This site on the sulfur reduction protein DsrE from Shewanella poses a problem of mixed chemistry. Nonpolar and aromatic side chains such as Leu27, Leu31, Phe70 and Tyr71 share the surface with aspartates and lysines, so a binder has to cover greasy patches without stranding charges away from water.

The target sequence: MKQIAVIFRTAPHRNGKAREGLEFALLAANLDQQVSLIFLDEGIFNLLAAQQPELIGNKDYIASFKAVDFYDIEPVLVAEEALAKFSLTQADLLYPASVSNAASIQQHLQSVDEVLVF

The starting design, a 65-residue minibinder: SLKETIEFMERKYNRLSSKYKKLKKESDPKSEIDQAVLKILKDHLIIAAKAIKELKEEYEREQNQ

Co-folded model of the target and the binder:
Amino acid sequence: MKQIAVIFRTAPHRNGKAREGLEFALLAANLDQQVSLIFLDEGIFNLLAAQQPELIGNKDYIASFKAVDFYDIEPVLVAEEALAKFSLTQADLLYPASVSNAASIQQHLQSVDEVLVF
Amino acid sequence: SLKETIEFMERKYNRLSSKYKKLKKESDPKSEIDQAVLKILKDHLIIAAKAIKELKEEYEREQNQ
Repeated sequence: MKQIAVIFRTAPHRNGKAREGLEFALLAANLDQQVSLIFLDEGIFNLLAAQQPELIGNKDYIASFKAVDFYDIEPVLVAEEALAKFSLTQADLLYPASVSNAASIQQHLQSVDEVLVF
Repeated sequence: SLKETIEFMERKYNRLSSKYKKLKKESDPKSEIDQAVLKILKDHLIIAAKAIKELKEEYEREQNQ
């Protein structure tokens, strides 16, 4: 069983990367892989916009994000440094991600078999 | 091992199938978001079933050597 970390570094509306990353994560988790999600930098805005379709305007992205709860995708991590940079806390997030420091995120990334960035 | 991979994927399939059936029963047929989620789950169940079948056939070939 391979472990894959999927990192989101870009906001949800920039270039379709978040949608591509979510679609990959769901397909991988549906098969023989253990998937984790990590939100860094502007990627943390995916955790704000996922429940507000009028802000994004893309029901396929929203449906993909809602589908995450149906798979055994864990952990779901958000960088505390990114939250602090944009003056956000875990209470501002519309998806229950675990706030993690850089050392914990690095340790997790070193423990998985593959890392993909979107 | 191949047997362990099959068992792992079967457990995931059964859990996803149960969640799909529950959502289908409880969903709002007029909700475009609910219907889009159901389609994702259904398409993935079909994909997983095919993958499991192929792995089982490979496992049987290994047992017959």

The binder meets the target with two helices. Each mutant is made from the best design so far, the incumbent, and compared with it. All the structures and binding effects described here are computed, not measured.

## Mutant 1: positions 36 and 45

Binder helix 2 takes lysine in place of Ala36 and proline in place of Leu45. Ala36 only grazes target Ala63, and Leu45 has no consistent contact. The mutant ranks far lower, and no reliable complex emerges. Proline probably disrupts the helix, though this pair cannot separate the two mutations.

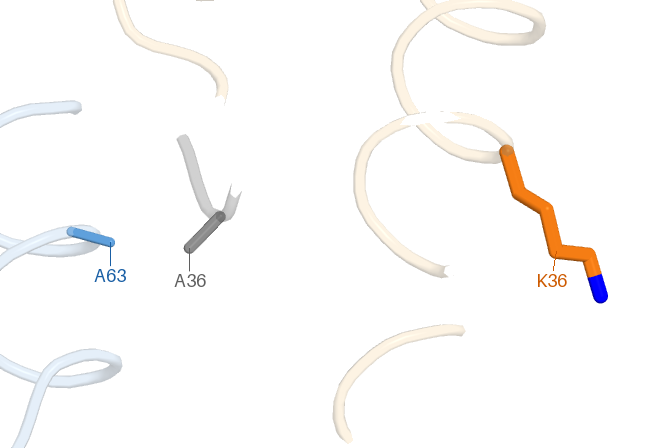
Lysine (orange) in place of binder Ala36 (gray), overlaid on the earlier pose beside target Ala63 (blue). Each close-up shows one of several predicted models, with close polar atoms joined by dashes; some don't hold up in repeat predictions, and the text doesn't count them.

## Mutant 2: position 9

This mutant has serine in place of Met9, a helix 1 residue lying against target Leu31 and Asp32. The predicted effect is negative. Serine hydrogen-bonds to Asp32 but leaves Leu31, while binder Lys12 trades its bond to the target Gln33 backbone for a salt bridge with Asp32. The polar gains apparently do not repay the lost packing.

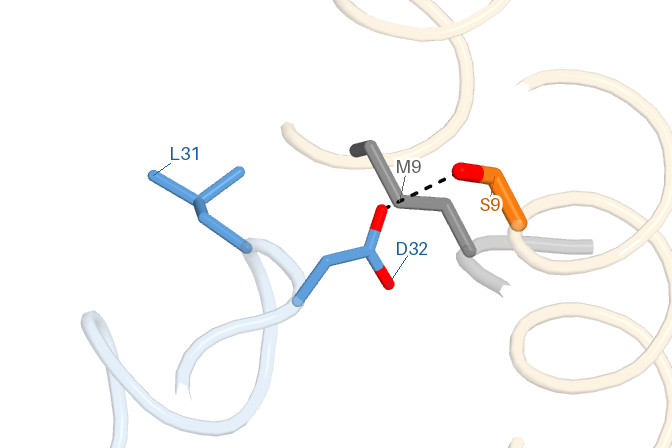
Serine in place of binder Met9, with target Leu31 and Asp32.

## Mutant 3: position 23

Helix 1 gets phenylalanine in place of Leu23, which rests on target Phe70. The mutant ranks higher and becomes the incumbent. Phe23 keeps the same partner, and binder Glu32 adds packing against target Lys59. A broader, aromatic side chain plausibly covers the Phe70 ring better.

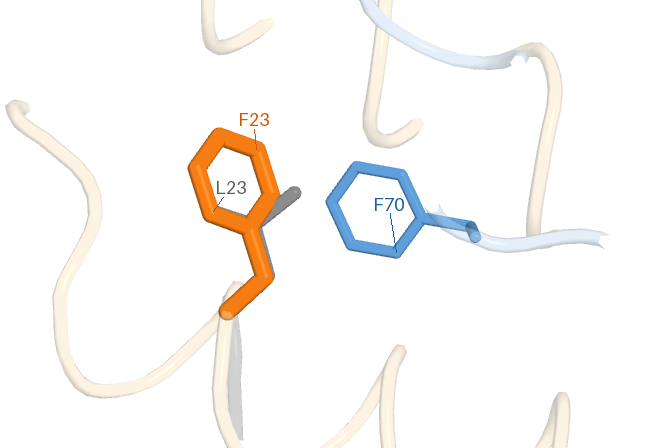
Phenylalanine in place of binder Leu23, with target Phe70.

## Mutant 4: position 47

The mutation is aspartate in place of Ile47, which contacts target Leu27 from helix 2. It ranks lower. Aspartate merely brushes target Asn30, and binder His44 stops packing against target Tyr71. A short, charged group is probably a poor cover for this leucine-rich surface.

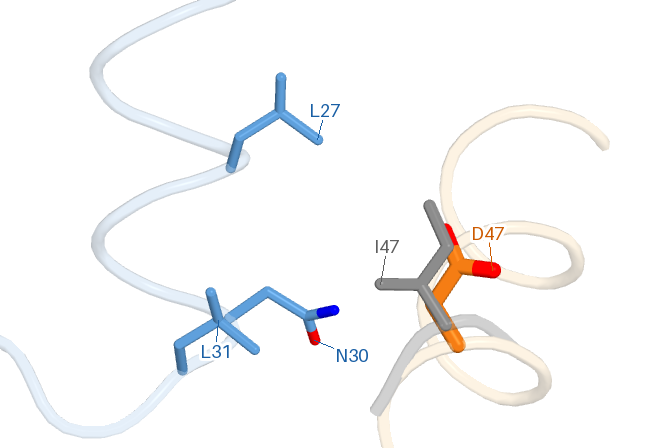
Aspartate in place of binder Ile47, with target Leu27, Asn30 and Leu31.

## Mutant 5: positions 37 and 41

Helix 2 receives tyrosine in place of Val37 and asparagine in place of Leu41. Val37 touches target Ala63 and Phe70, and Leu41 touches target Phe70 and Tyr71. The predicted effect is strongly negative, with no dependable binding arrangement. Tyrosine may crowd the centre of the interface and asparagine may leave it too polar, but either could be responsible.

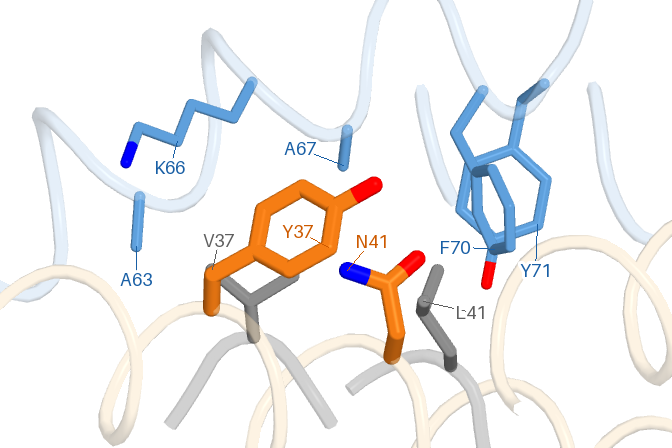
Tyrosine and asparagine in place of binder Val37 and Leu41, with target Ala63, Lys66, Ala67, Phe70 and Tyr71.

## Mutant 6: position 5

Early in helix 1, tyrosine goes in place of Thr5, which hardly reaches target Asp32. This ranks below the incumbent. Tyrosine packs against Asp32 and hydrogen-bonds to it, while binder Lys12 loses its bond to the target Gln33 backbone. Shielding an exposed carboxylate from water may cost more than the new contact returns.

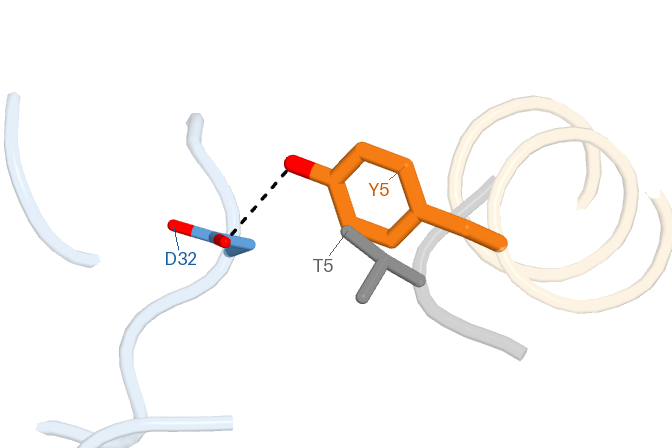
Tyrosine in place of binder Thr5, with target Asp32.

## Mutant 7: position 12

Here valine stands in place of Lys12, which hydrogen-bonds from helix 1 to the backbone of target Ala29 and Gln33. The mutant ranks far lower and cannot be placed on the target with confidence. Valine lacks lysine's reach and charge and is less suited to a helix, any of which could matter.

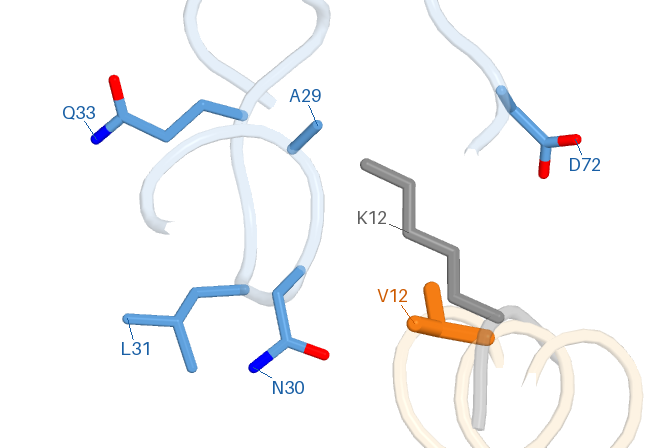
Valine in place of binder Lys12, overlaid on the earlier pose with target Ala29, Asn30, Leu31, Gln33 and Asp72.

## Mutant 8: position 9

Valine in place of Met9 puts a smaller nonpolar residue where methionine contacts target Leu31 and Asp32. The result is a lower rank. Valine reaches only Asp32. Since serine also loses Leu31, the likely requirement is enough length to reach that leucine.

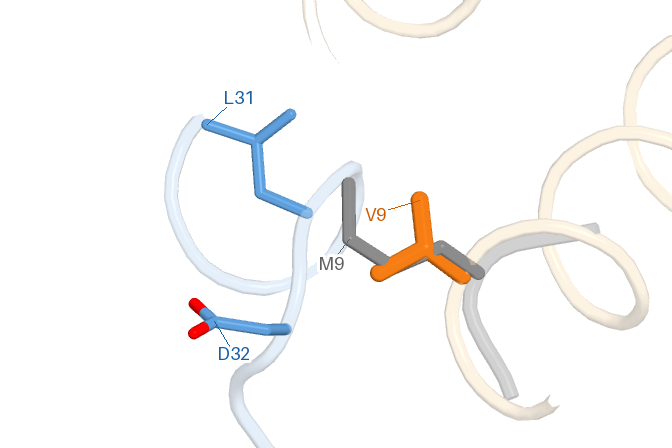
Valine in place of binder Met9, with target Leu31 and Asp32.

## Mutant 9: position 44

Helix 2 takes methionine in place of His44. The histidine lies against target Leu26, Asn30 and Tyr71, with a hydrogen bond to Tyr71 and another from its backbone to Asn30. The rank is essentially unchanged, so His44 stays. Methionine keeps the backbone bond and contacts target Leu26, Leu27 and Asn30. Its fit among the leucines may offset the loss of Tyr71 and of some packing by binder Leu16 and Leu41.

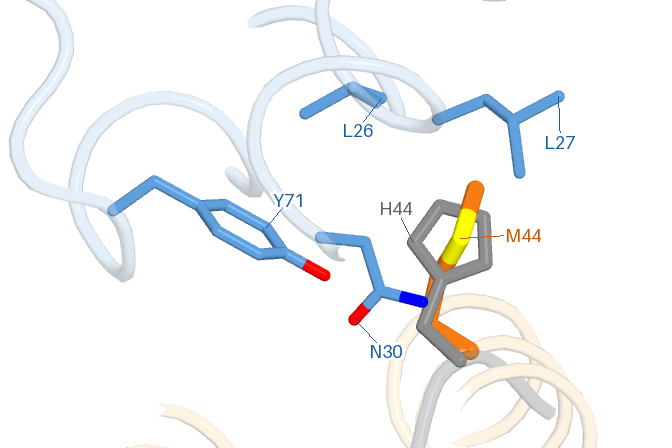
Methionine in place of binder His44, with target Leu26, Leu27, Asn30 and Tyr71.

## Mutant 10: positions 12 and 23

This mutant combines glycine in place of Lys12 with tryptophan in place of Phe23. The lysine bonds to the backbone of target Ala29 and Gln33, and the phenylalanine covers target Phe70. A large negative effect is predicted, with no trustworthy complex. Removing Lys12 is suspect given the valine result, and glycine tends to loosen helices, but tryptophan's bulk could also contribute.

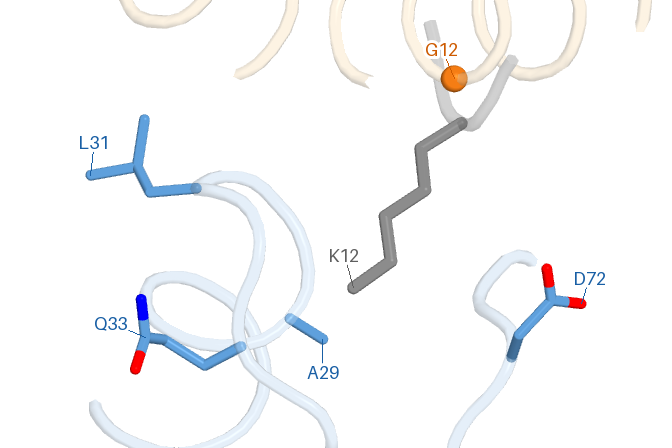
Glycine in place of binder Lys12, with target Ala29, Leu31, Gln33 and Asp72.

## Mutant 11: position 36

Lysine in place of Ala36 now comes alone, at a position that only skims target Ala63. The predicted effect is positive, and Lys36 joins Phe23 in the incumbent. It lies along target Lys59, Asp60 and Ala63 and forms a salt bridge with Asp60, while binder Asp34 pairs with target Lys66. Reaching an unused charge likely explains the gain, which also points to proline as the trouble in mutant 1.

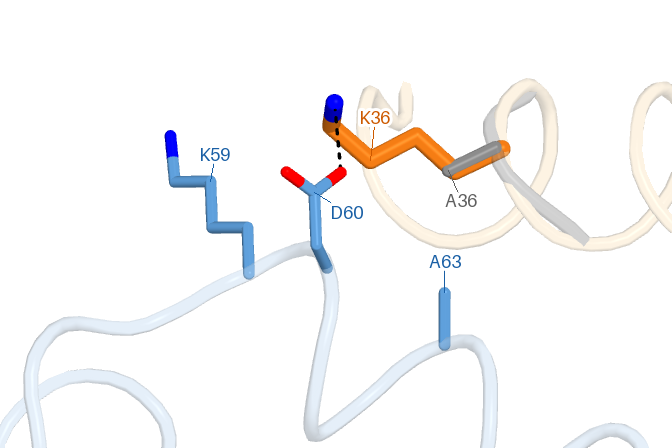
Lysine in place of binder Ala36, with target Lys59, Asp60 and Ala63.

## Mutant 12: position 16

Helix 1 carries valine in place of Leu16, which touches target Phe70 and Tyr71. The predicted effect is neutral, and leucine is kept. Valine holds only Tyr71, and binder His44 and Asp34 lose a hydrogen bond and a salt bridge, respectively. The contacts do not explain why this costs so little.

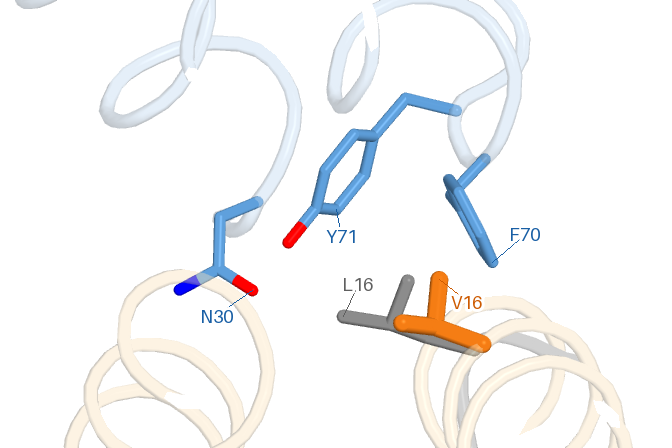
Valine in place of binder Leu16, with target Asn30, Phe70 and Tyr71.

## Mutant 13: position 48

The mutation is lysine in place of Ala48, a helix 2 residue in faint contact with target Asn30 and Leu31. It ranks about level and is not adopted. Lysine bonds to the Asn30 backbone and pairs with target Asp32, but binder Met9 loses its packing, and binder Lys12 exchanges a backbone bond for a salt bridge with target Asp72. Gains and losses seem to cancel.

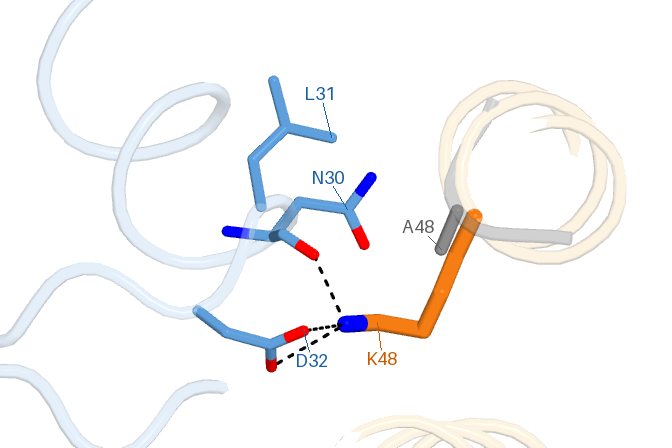
Lysine in place of binder Ala48, with target Asn30, Leu31 and Asp32.

## Mutant 14: positions 8 and 15

Helix 1 gets arginine in place of Phe8 and lysine in place of Arg15. Phe8 sits against target Met1 and Asp32, and Arg15 pairs with target Asp72. The mutant ranks higher, and both mutations carry forward. Arg8 keeps the Met1 contact and adds a salt bridge to Asp32, while Lys15 preserves the one to Asp72. The added charge pair is a plausible cause, though neither mutation is tested alone. Binder Lys12 loses its bonds to the target backbone, so these appear dispensable here.

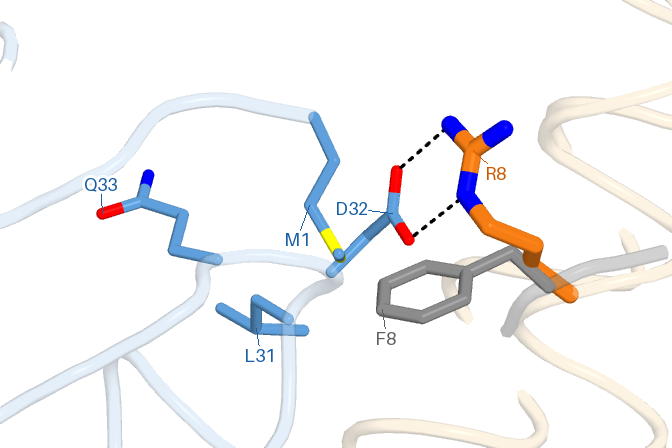
Arginine in place of binder Phe8, with target Met1, Leu31, Asp32 and Gln33.

## Mutant 15: position 8

Tyrosine goes in place of Arg8, which contacts target Met1 and pairs with target Asp32. Its predicted effect is negative. The ring touches both residues but cannot form the salt bridge, and binder Lys12 regains bonds to the target backbone without restoring the rank. This supports the inference that Asp32 prefers a cation to an aromatic neighbour.

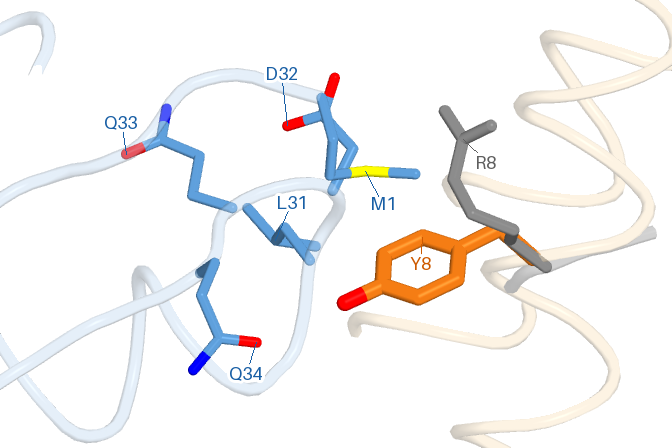
Tyrosine in place of binder Arg8, with target Met1, Leu31, Asp32, Gln33 and Gln34.

## Mutant 16: position 32

Helix 2 has leucine in place of Glu32, which both lies against target Lys59 and forms a salt bridge with it. The ranking hardly moves, and Glu32 remains. Leucine retains just the packing, suggesting that this charge pair adds little, perhaps because water competes for it.

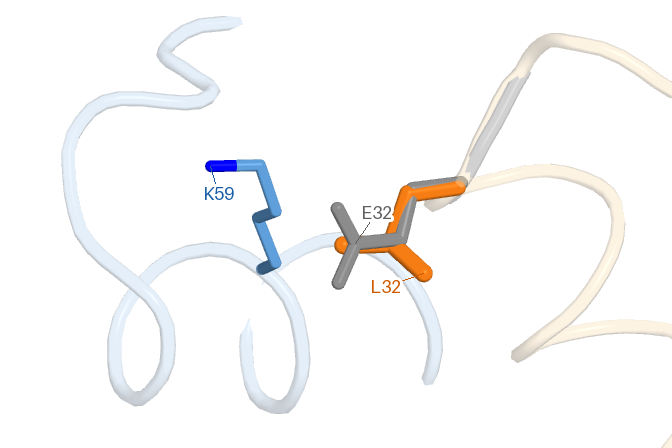
Leucine in place of binder Glu32, with target Lys59.

## Mutant 17: positions 19 and 32

The binder takes tryptophan in place of both Lys19 and Glu32, which contact target Phe70 and Lys59, respectively. This pair ranks far lower. Each tryptophan keeps its predecessor's partner, but the salt bridge is gone and binder Ile33 loses contact with Lys59. Because leucine is tolerated at 32, bulk or the loss of Lys19 seems a likelier cause than the missing bridge, though the contacts do not explain so large a drop.

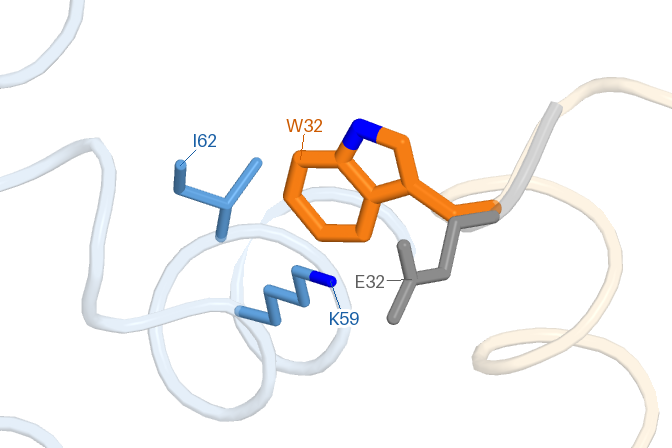
Tryptophan in place of binder Glu32, with target Lys59 and Ile62.

## Mutant 18: position 36

This mutant has arginine in place of Lys36, which touches target Lys59, Asp60 and Ala63 and forms a salt bridge with Asp60. No clear change is predicted, so lysine stays. Arginine keeps the bridge and the Lys59 contact but leaves Ala63. A long, positive side chain appears to be what counts.

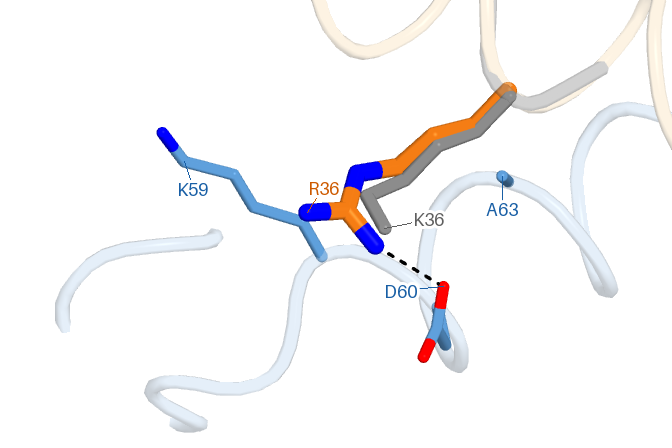
Arginine in place of binder Lys36, with target Lys59, Asp60 and Ala63.

## What the predictions favor

The best design is mutant 14, which ranks far higher than the start and has a confidently predicted interface. It carries arginine in place of Phe8, lysine in place of Arg15, phenylalanine in place of Leu23 and lysine in place of Ala36.

Its sequence: SLKETIERMERKYNKLSSKYKKFKKESDPKSEIDQKVLKILKDHLIIAAKAIKELKEEYEREQNQ

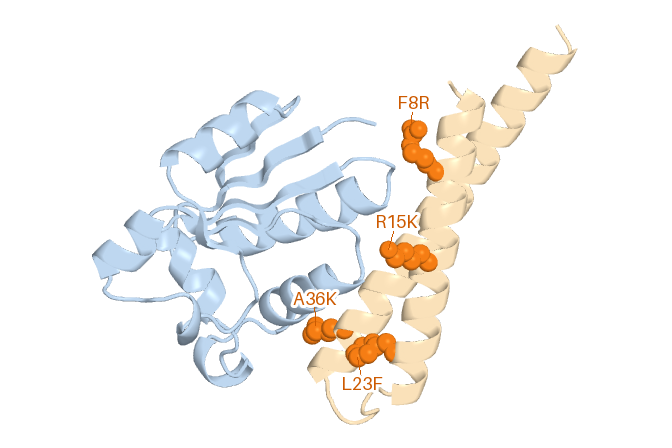
The whole final complex, with the target pale blue, the binder pale orange and the side chains that differ from the start as orange spheres.

At the centre, the predictions favor nonpolar cover for target Phe70 and Tyr71, supplied by binder Leu16, Phe23, Val37 and Leu41, with Lys19 also resting on Phe70. Binder Ile33 and Ile40 extend that cover to target Ile62 and Ala63. Around target Leu26, Leu27 and Leu31, the binder does best with a long hydrophobic residue at 9, histidine or methionine at 44, and a nonpolar residue at 47.

Around this core, the models favor positive side chains facing the target's aspartates: binder Arg8 for Asp32, Lys15 for Asp72, and lysine or arginine at 36 for Asp60. Binder Lys12 is worth keeping, since both mutants lacking it rank far lower, although its backbone bonds are absent from the final model. Valine at 16, leucine at 32 and lysine at 48 are each tolerated without predicted gain.

The predictions argue against shortening Met9, putting an acid at 47, or setting tyrosine beside target Asp32. With less certainty, because the mutations come in pairs, they also disfavor proline within helix 2, bulky or polar replacements at 37 and 41, and tryptophans at 19 and 32.